Scientist: The target is the hemerythrin domain-containing protein from Gordonia jinghuaiqii.

Target sequence: MPLLRDYTAEHERVVNFGGDAVRALDAGDLDRARDLAGRLADELRSHWRGEEDGLFAQLLDTEHDLFVEYIDPLVAEHRELGAFLASMDLADPADEDRFRDAVFALHLHIAKEEDALFPASVTTLDGDQWDAAIAAWHRAHPGEKMLETGI

Starting minibinder: SRAVEEFIRELRKKLKEAAEKFLSGELTFEDVRKVVKEILREAKRVRKESGFSPDLLWMILKEASQLIKAIRERAEEDDDDDDRRKRRRR

Predicted structure:
Amino acid sequence: MPLLRDYTAEHERVVNFGGDAVRALDAGDLDRARDLAGRLADELRSHWRGEEDGLFAQLLDTEHDLFVEYIDPLVAEHRELGAFLASMDLADPADEDRFRDAVFALHLHIAKEEDALFPASVTTLDGDQWDAAIAAWHRAHPGEKMLETGI
Amino acid sequence: SRAVEEFIRELRKKLKEAAEKFLSGELTFEDVRKVVKEILREAKRVRKESGFSPDLLWMILKEASQLIKAIRERAEEDDDDDDRRKRRRR
Repeated sequence: MPLLRDYTAEHERVVNFGGDAVRALDAGDLDRARDLAGRLADELRSHWRGEEDGLFAQLLDTEHDLFVEYIDPLVAEHRELGAFLASMDLADPADEDRFRDAVFALHLHIAKEEDALFPASVTTLDGDQWDAAIAAWHRAHPGEKMLETGI
Repeated sequence: SRAVEEFIRELRKKLKEAAEKFLSGELTFEDVRKVVKEILREAKRVRKESGFSPDLLWMILKEASQLIKAIRERAEEDDDDDDRRKRRRR
């Protein structure tokens, strides 16, 4: 499924930024950790907008009562992580610990999406709904092209 | 609870049966989609009545959805193998 490949590629990039930031903290390289955490936050922002306005919106439009119990917590996790990344100070040991926990939590968050929600979307959405989700992806990623379609 | 445990056992049995019937040709992919949707609707009802944890809710979605993914991947492999066998037999 084309759009899901793009979401998954975005997940791989954010996991890599998070992991590299943790490794920079392990090495005591605070400037590098801050740069990588900033890239993590930027990638997550576009990624979440595409998901929330695209796939999540289509699932809620089609089977609201079924999917709201899955989607609302995911969106809450987006808000919580986004707020933390925007306010944290990695020079503060407490925020460093919270950041390490957040990177671990991000893996668990992604697993919910990739192992459960994305496969469920394949059985739930039709072609018009996929087109609408793709349009939302393009609005969230202006000037970028999708992996499989090149559009 | 006992009701939740019984639901999980029945869920796994239904998923296994649907997968076997799809691979044997008894069910279409559309039929399996309907089975999965019914399971997810029943999970919502059981959660409402029994209050099971969010972790269990995610496990249910994962198990049902992974079945659909595996079935689609299996069907694509069988189509490829069937084409290869036809070419070799000619």

Colleague: All structures and outcomes here are computed predictions, untested by experiment.

Scientist: Should R to W at binder position 89 go into affinity maturation?

Colleague: Optional; predicted binding seems unaffected. Neither side chain makes steady contact with the target from this loop position. The starting design remains the incumbent.

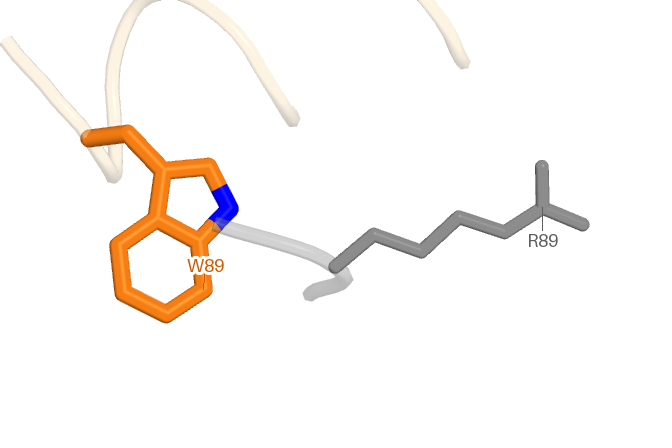
R to W at position 89, with the old binder overlaid on the new pose: old side chain gray, new orange, and target residues blue, though none is close enough to appear here. Only one of the repeated predictions is pictured each time, with dashes for its possible hydrogen bonds; a bond that most other predictions lack is treated as absent in the text.

Scientist: Rate L to K at position 61 as positive, negative, or null for affinity.

Colleague: Strongly negative, the prediction says. In helix 3, the binder's L61 nestles against target Y70, A116 and L117. Lysine leaves no reliable binding pose, probably because burying a charge in that hydrophobic patch is costly.

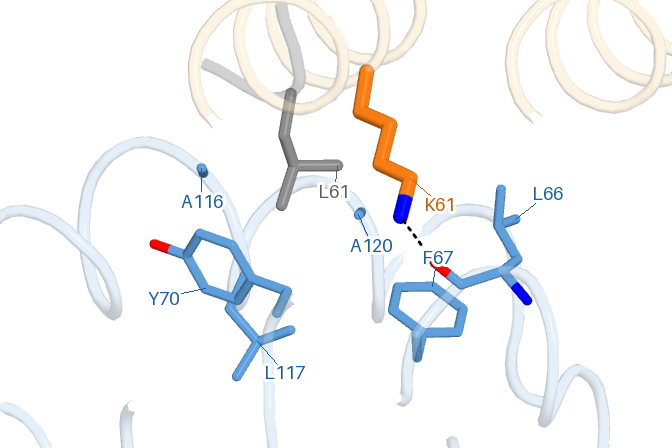
L to K at position 61, beside target Y70, A116 and L117.

Scientist: How would you describe the impact of K to S at 37, R to K at 41 and K to Q at 62?

Colleague: Very negative for predicted binding, with the binder's placement uncertain. In the incumbent, K37 grazes target E63, while R41 and K62 form salt bridges with target E63 and D115. Disturbing those pairs may be the cause, but no mutation can be singled out.

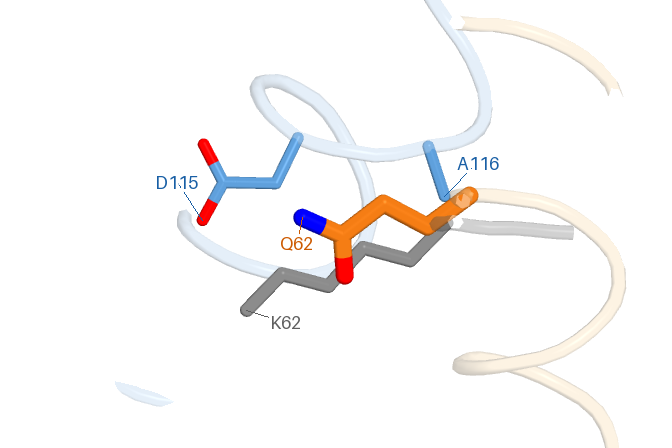
K to Q at position 62, near target D115 and A116.

Scientist: Should R to M at 41, R to L at 47 and L to T at 61 go forward?

Colleague: No; they seem to undermine modelled binding severely, and no convincing complex emerges. The arginines can no longer pair with target E63 and E69, and the smaller, more polar threonine probably covers target Y70 and A116 poorly.

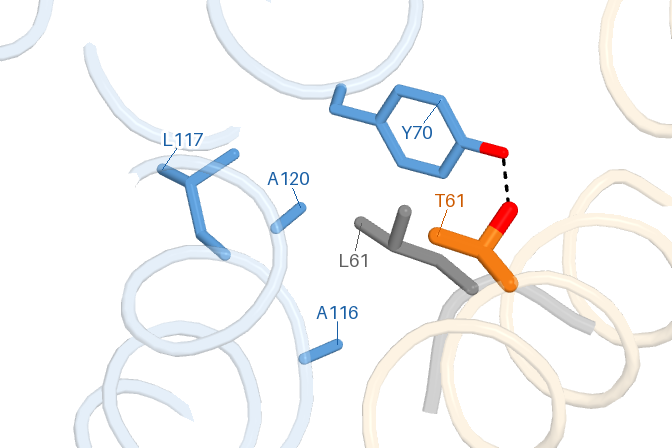
L to T at position 61, facing target Y70, A116, L117 and A120.

Scientist: Rate L to I at 57, K to A at 62 and S to G at 65 for affinity.

Colleague: Negative, as predicted. I57 still touches target Y70 but loses the backbone hydrogen bond to it and the contact with target E69. A62 trades the salt bridge to target D115 for packing against A116. G65 gives up serine's hydrogen bond to the target's A116 backbone. Any of these losses could contribute.

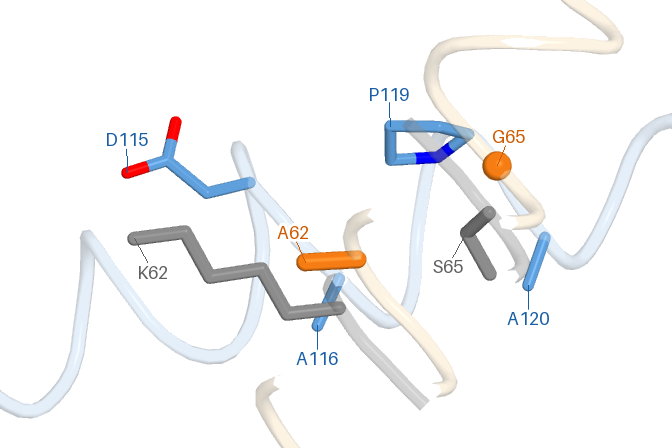
S to G at 65 and K to A at 62, with target D115, A116, P119 and A120.

Scientist: What is the impact of R to Q at 41, L to I at 57 and L to S at 61?

Colleague: Binding is expected to suffer badly, and the pose is unresolved. Glutamine lacks the charge that pairs with target E63, and both leucines resting on target Y70 are replaced. Small, polar serine is a plausible culprit, though it isn't tested alone.

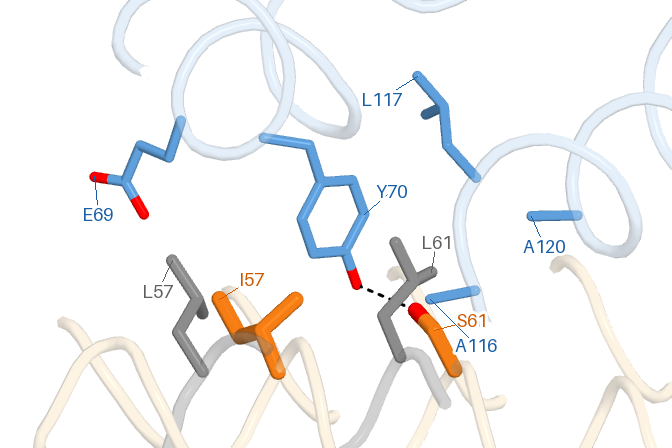
L to S at 61 and L to I at 57, near target E69, Y70 and A116.

Scientist: Should L to E at position 57 be kept?

Colleague: No; predicted binding falls sharply, with no dependable pose. The binder's L57 lies against target E69 and Y70. Glutamate probably sacrifices hydrophobic contact with the ring while bringing a like charge up to E69.

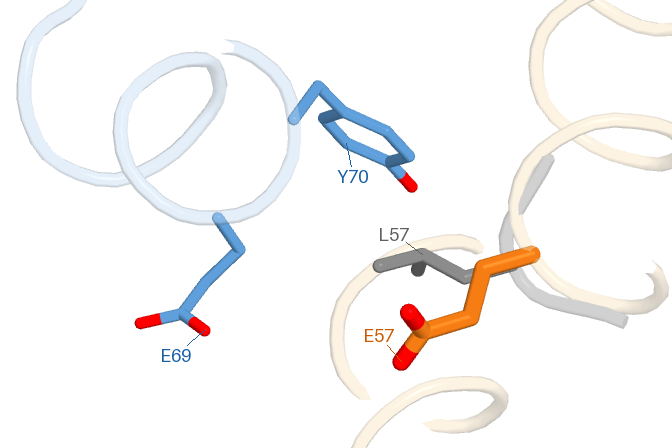
L to E at position 57, beside target E69 and Y70.

Scientist: Rate R to L at 33, S to G at 65 and R to W at 88.

Colleague: Strongly positive for predicted affinity, so this becomes the incumbent. In helix 2, L33 reaches target V122 as well as the T123 that arginine touches. G65 only skims the target, and W88 has no steady contact. The pose shifts: binder F29, V36 and K37 gain packing against target V122, T123 and E63 respectively, while binder I68 leaves T123. Better hydrophobic contact along helix 2 may explain the gain, but the credit can't be divided, and G65 also appears in a design that fares worse.

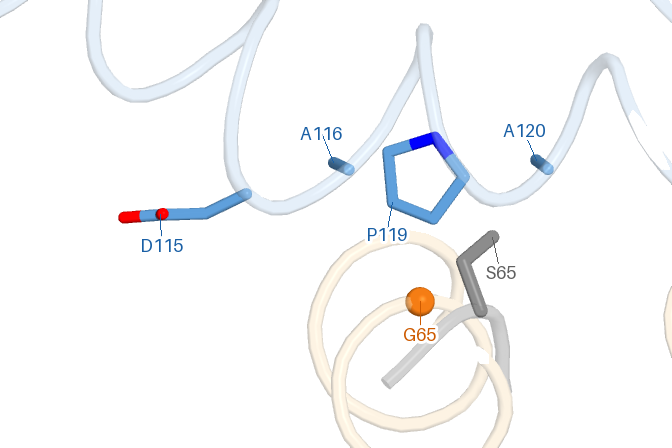
S to G at position 65, opposite target D115, A116, P119 and A120.

Scientist: How would you describe K to N at 48, L to Y at 61 and I to M at 68?

Colleague: Very negative for computed binding; the binder can't be placed reliably. The incumbent's K48 has no steady partner, I68 touches target P119, and L61 fits among target Y70, A116, L117 and A120. Tyrosine may be too bulky there, though the other mutations could contribute.

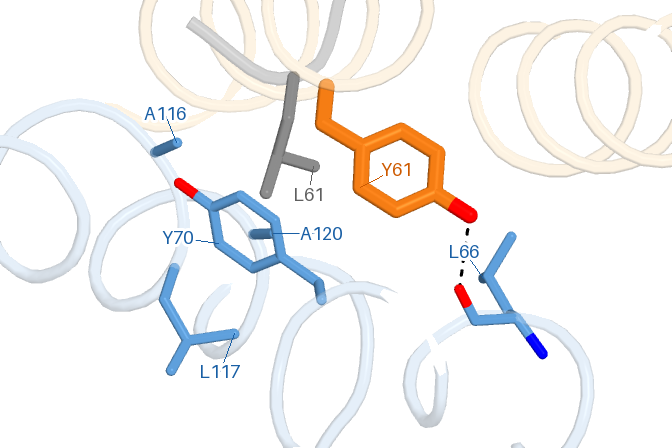
L to Y at position 61, among target L66, Y70, A116, L117 and A120.

Scientist: Should V to W at 36, R to L at 47 and L to V at 57 go forward?

Colleague: No; modelled binding is far poorer, with no trustworthy pose. Tryptophan may crowd target T123, where valine fits. The design also removes the charge paired with target E69 and shortens a side chain lying against target Y70.

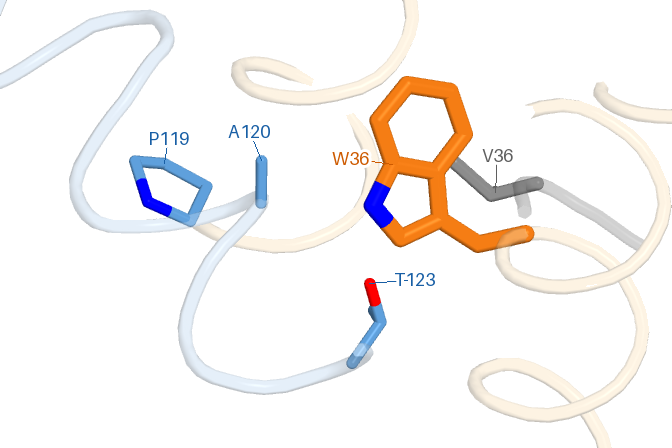
V to W at position 36, near target P119, A120 and T123.

Scientist: Rate P to L at position 54 for affinity.

Colleague: Positive, by the prediction, and it joins the incumbent. Proline at this helix 3 position has no steady target contact, whereas leucine leans on target E69. Binder K37 also gains target L66, while binder F29 and L40 lose their packing. The added reach probably helps, and replacing proline may suit the helix.

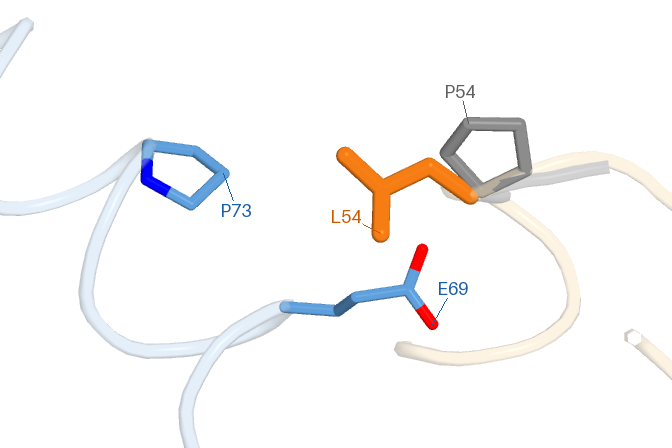
P to L at position 54, with target E69 and P73.

Scientist: What is the impact of L to V at 33, R to L at 41 and G to R at 65?

Colleague: Strongly negative for expected binding, leaving the pose in doubt. Valine shortens the side chain touching target V122 and T123, and leucine cannot form the salt bridge to target E63. Arginine may not fit where glycine skims target D115, A116 and P119.

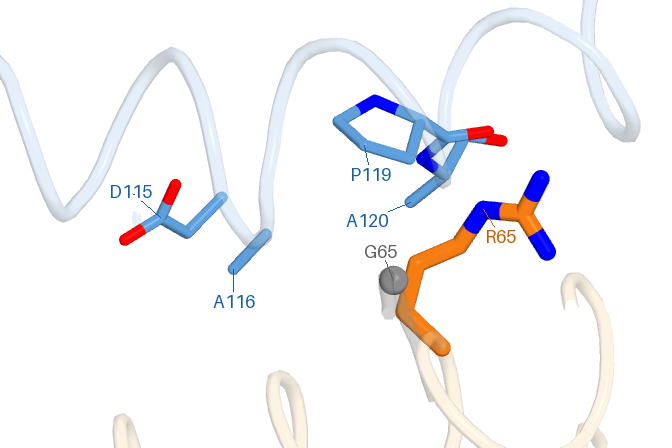
G to R at position 65, facing target D115, A116, P119 and A120.

Scientist: Should L to I at position 40 go into affinity maturation?

Colleague: No; it seems to undermine predicted binding greatly. In helix 2, L40 only brushes target L66, Y70 and A120. I40 packs against L66, but binder K37 loses that residue and binder L61 loses target L117. These changes hardly explain so large a drop; perhaps branching close to the backbone disturbs helix packing.

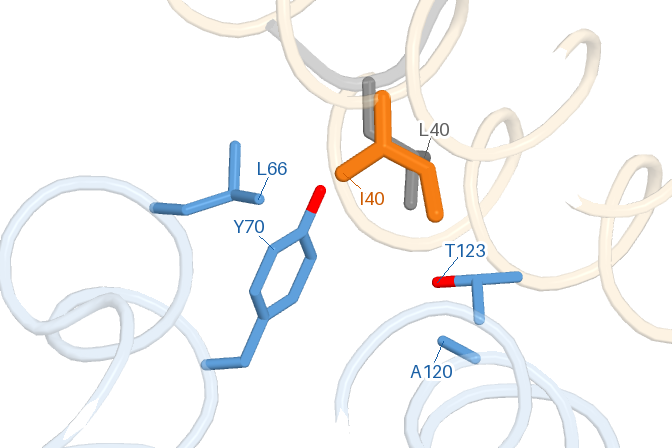
L to I at position 40, near target L66, Y70, A120 and T123.

Scientist: Rate V to E at 46, R to V at 72 and R to W at 89.

Colleague: Positive for computed affinity, and all three enter the incumbent. None of the new side chains contacts the target steadily, and of the old ones only R72 grazes it, at M1 and V122. Binder I68 regains target T123, so the benefit may be indirect, but the contacts don't reveal its source.

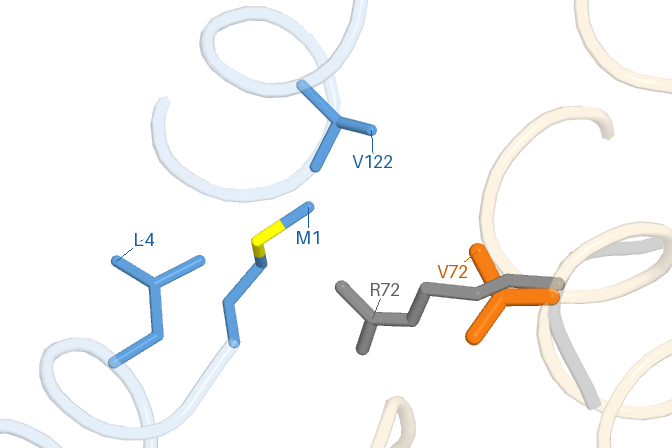
R to V at position 72, with target M1, L4 and V122.

Scientist: How would you describe R to D at 47, K to V at 69 and W to R at 88?

Colleague: Negative for predicted binding, so the incumbent stays. D47 puts a like charge beside target E69 in place of a salt bridge. V69 keeps target P119 but loses the bridge to D115. In the incumbent, W88 now rests against target L4, R5, F118, P119 and V122; arginine instead bonds to the target's E114 backbone and pairs with D115. Those polar contacts, and readjustments at binder L54 and L57, apparently don't offset the losses.

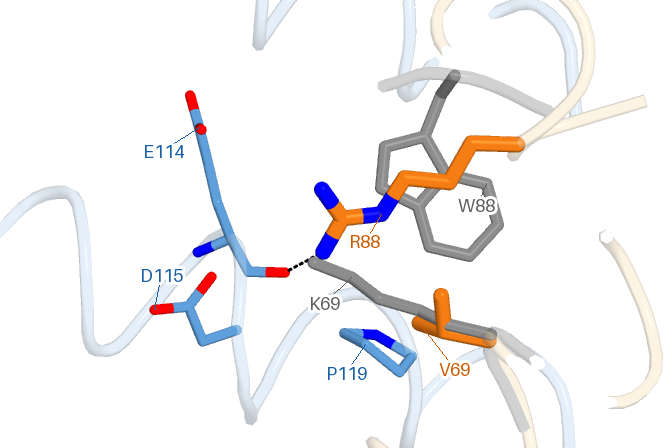
W to R at 88 and K to V at 69, with the old binder overlaid on the new pose, near target E114, D115 and P119.

Scientist: Which design is best overall?

Colleague: The one carrying L33, E46, L54, G65, V72, W88 and W89. It is predicted to bind far better than the starting design, with a confidently modelled interface.

Final sequence: SRAVEEFIRELRKKLKEAAEKFLSGELTFEDVLKVVKEILREAKRERKESGFSLDLLWMILKEAGQLIKAIVERAEEDDDDDDRRKRWWR

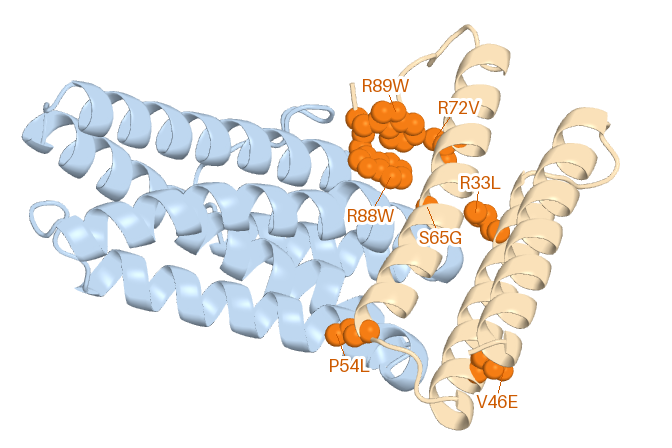
The final complex, with the target pale blue, the binder pale orange and side chains that differ from the start as orange spheres.

Scientist: What does this target want from a binder?

Colleague: The predictions favor a hydrophobic center, with binder L57, W58 and L61 covering the patch around target Y70 and A116, and L54 alongside. Binder L33, V36 and I68 extend nonpolar contact over target P119, V122 and T123, and aromatic W88 reaches the patch around target F118. Around these, they favor positive charges: binder K37 and R41 for target E63, K44 and R47 for E69, K62 and K69 near D115, and R90 for E12.

They disfavor lysine at binder position 61, glutamate at 57 and isoleucine at 40. Less certainly, because the mutations come in groups, they also disfavor other replacements for L61, bulky residues at 36 or 65, and removing the positive charges that face the target's acidic residues.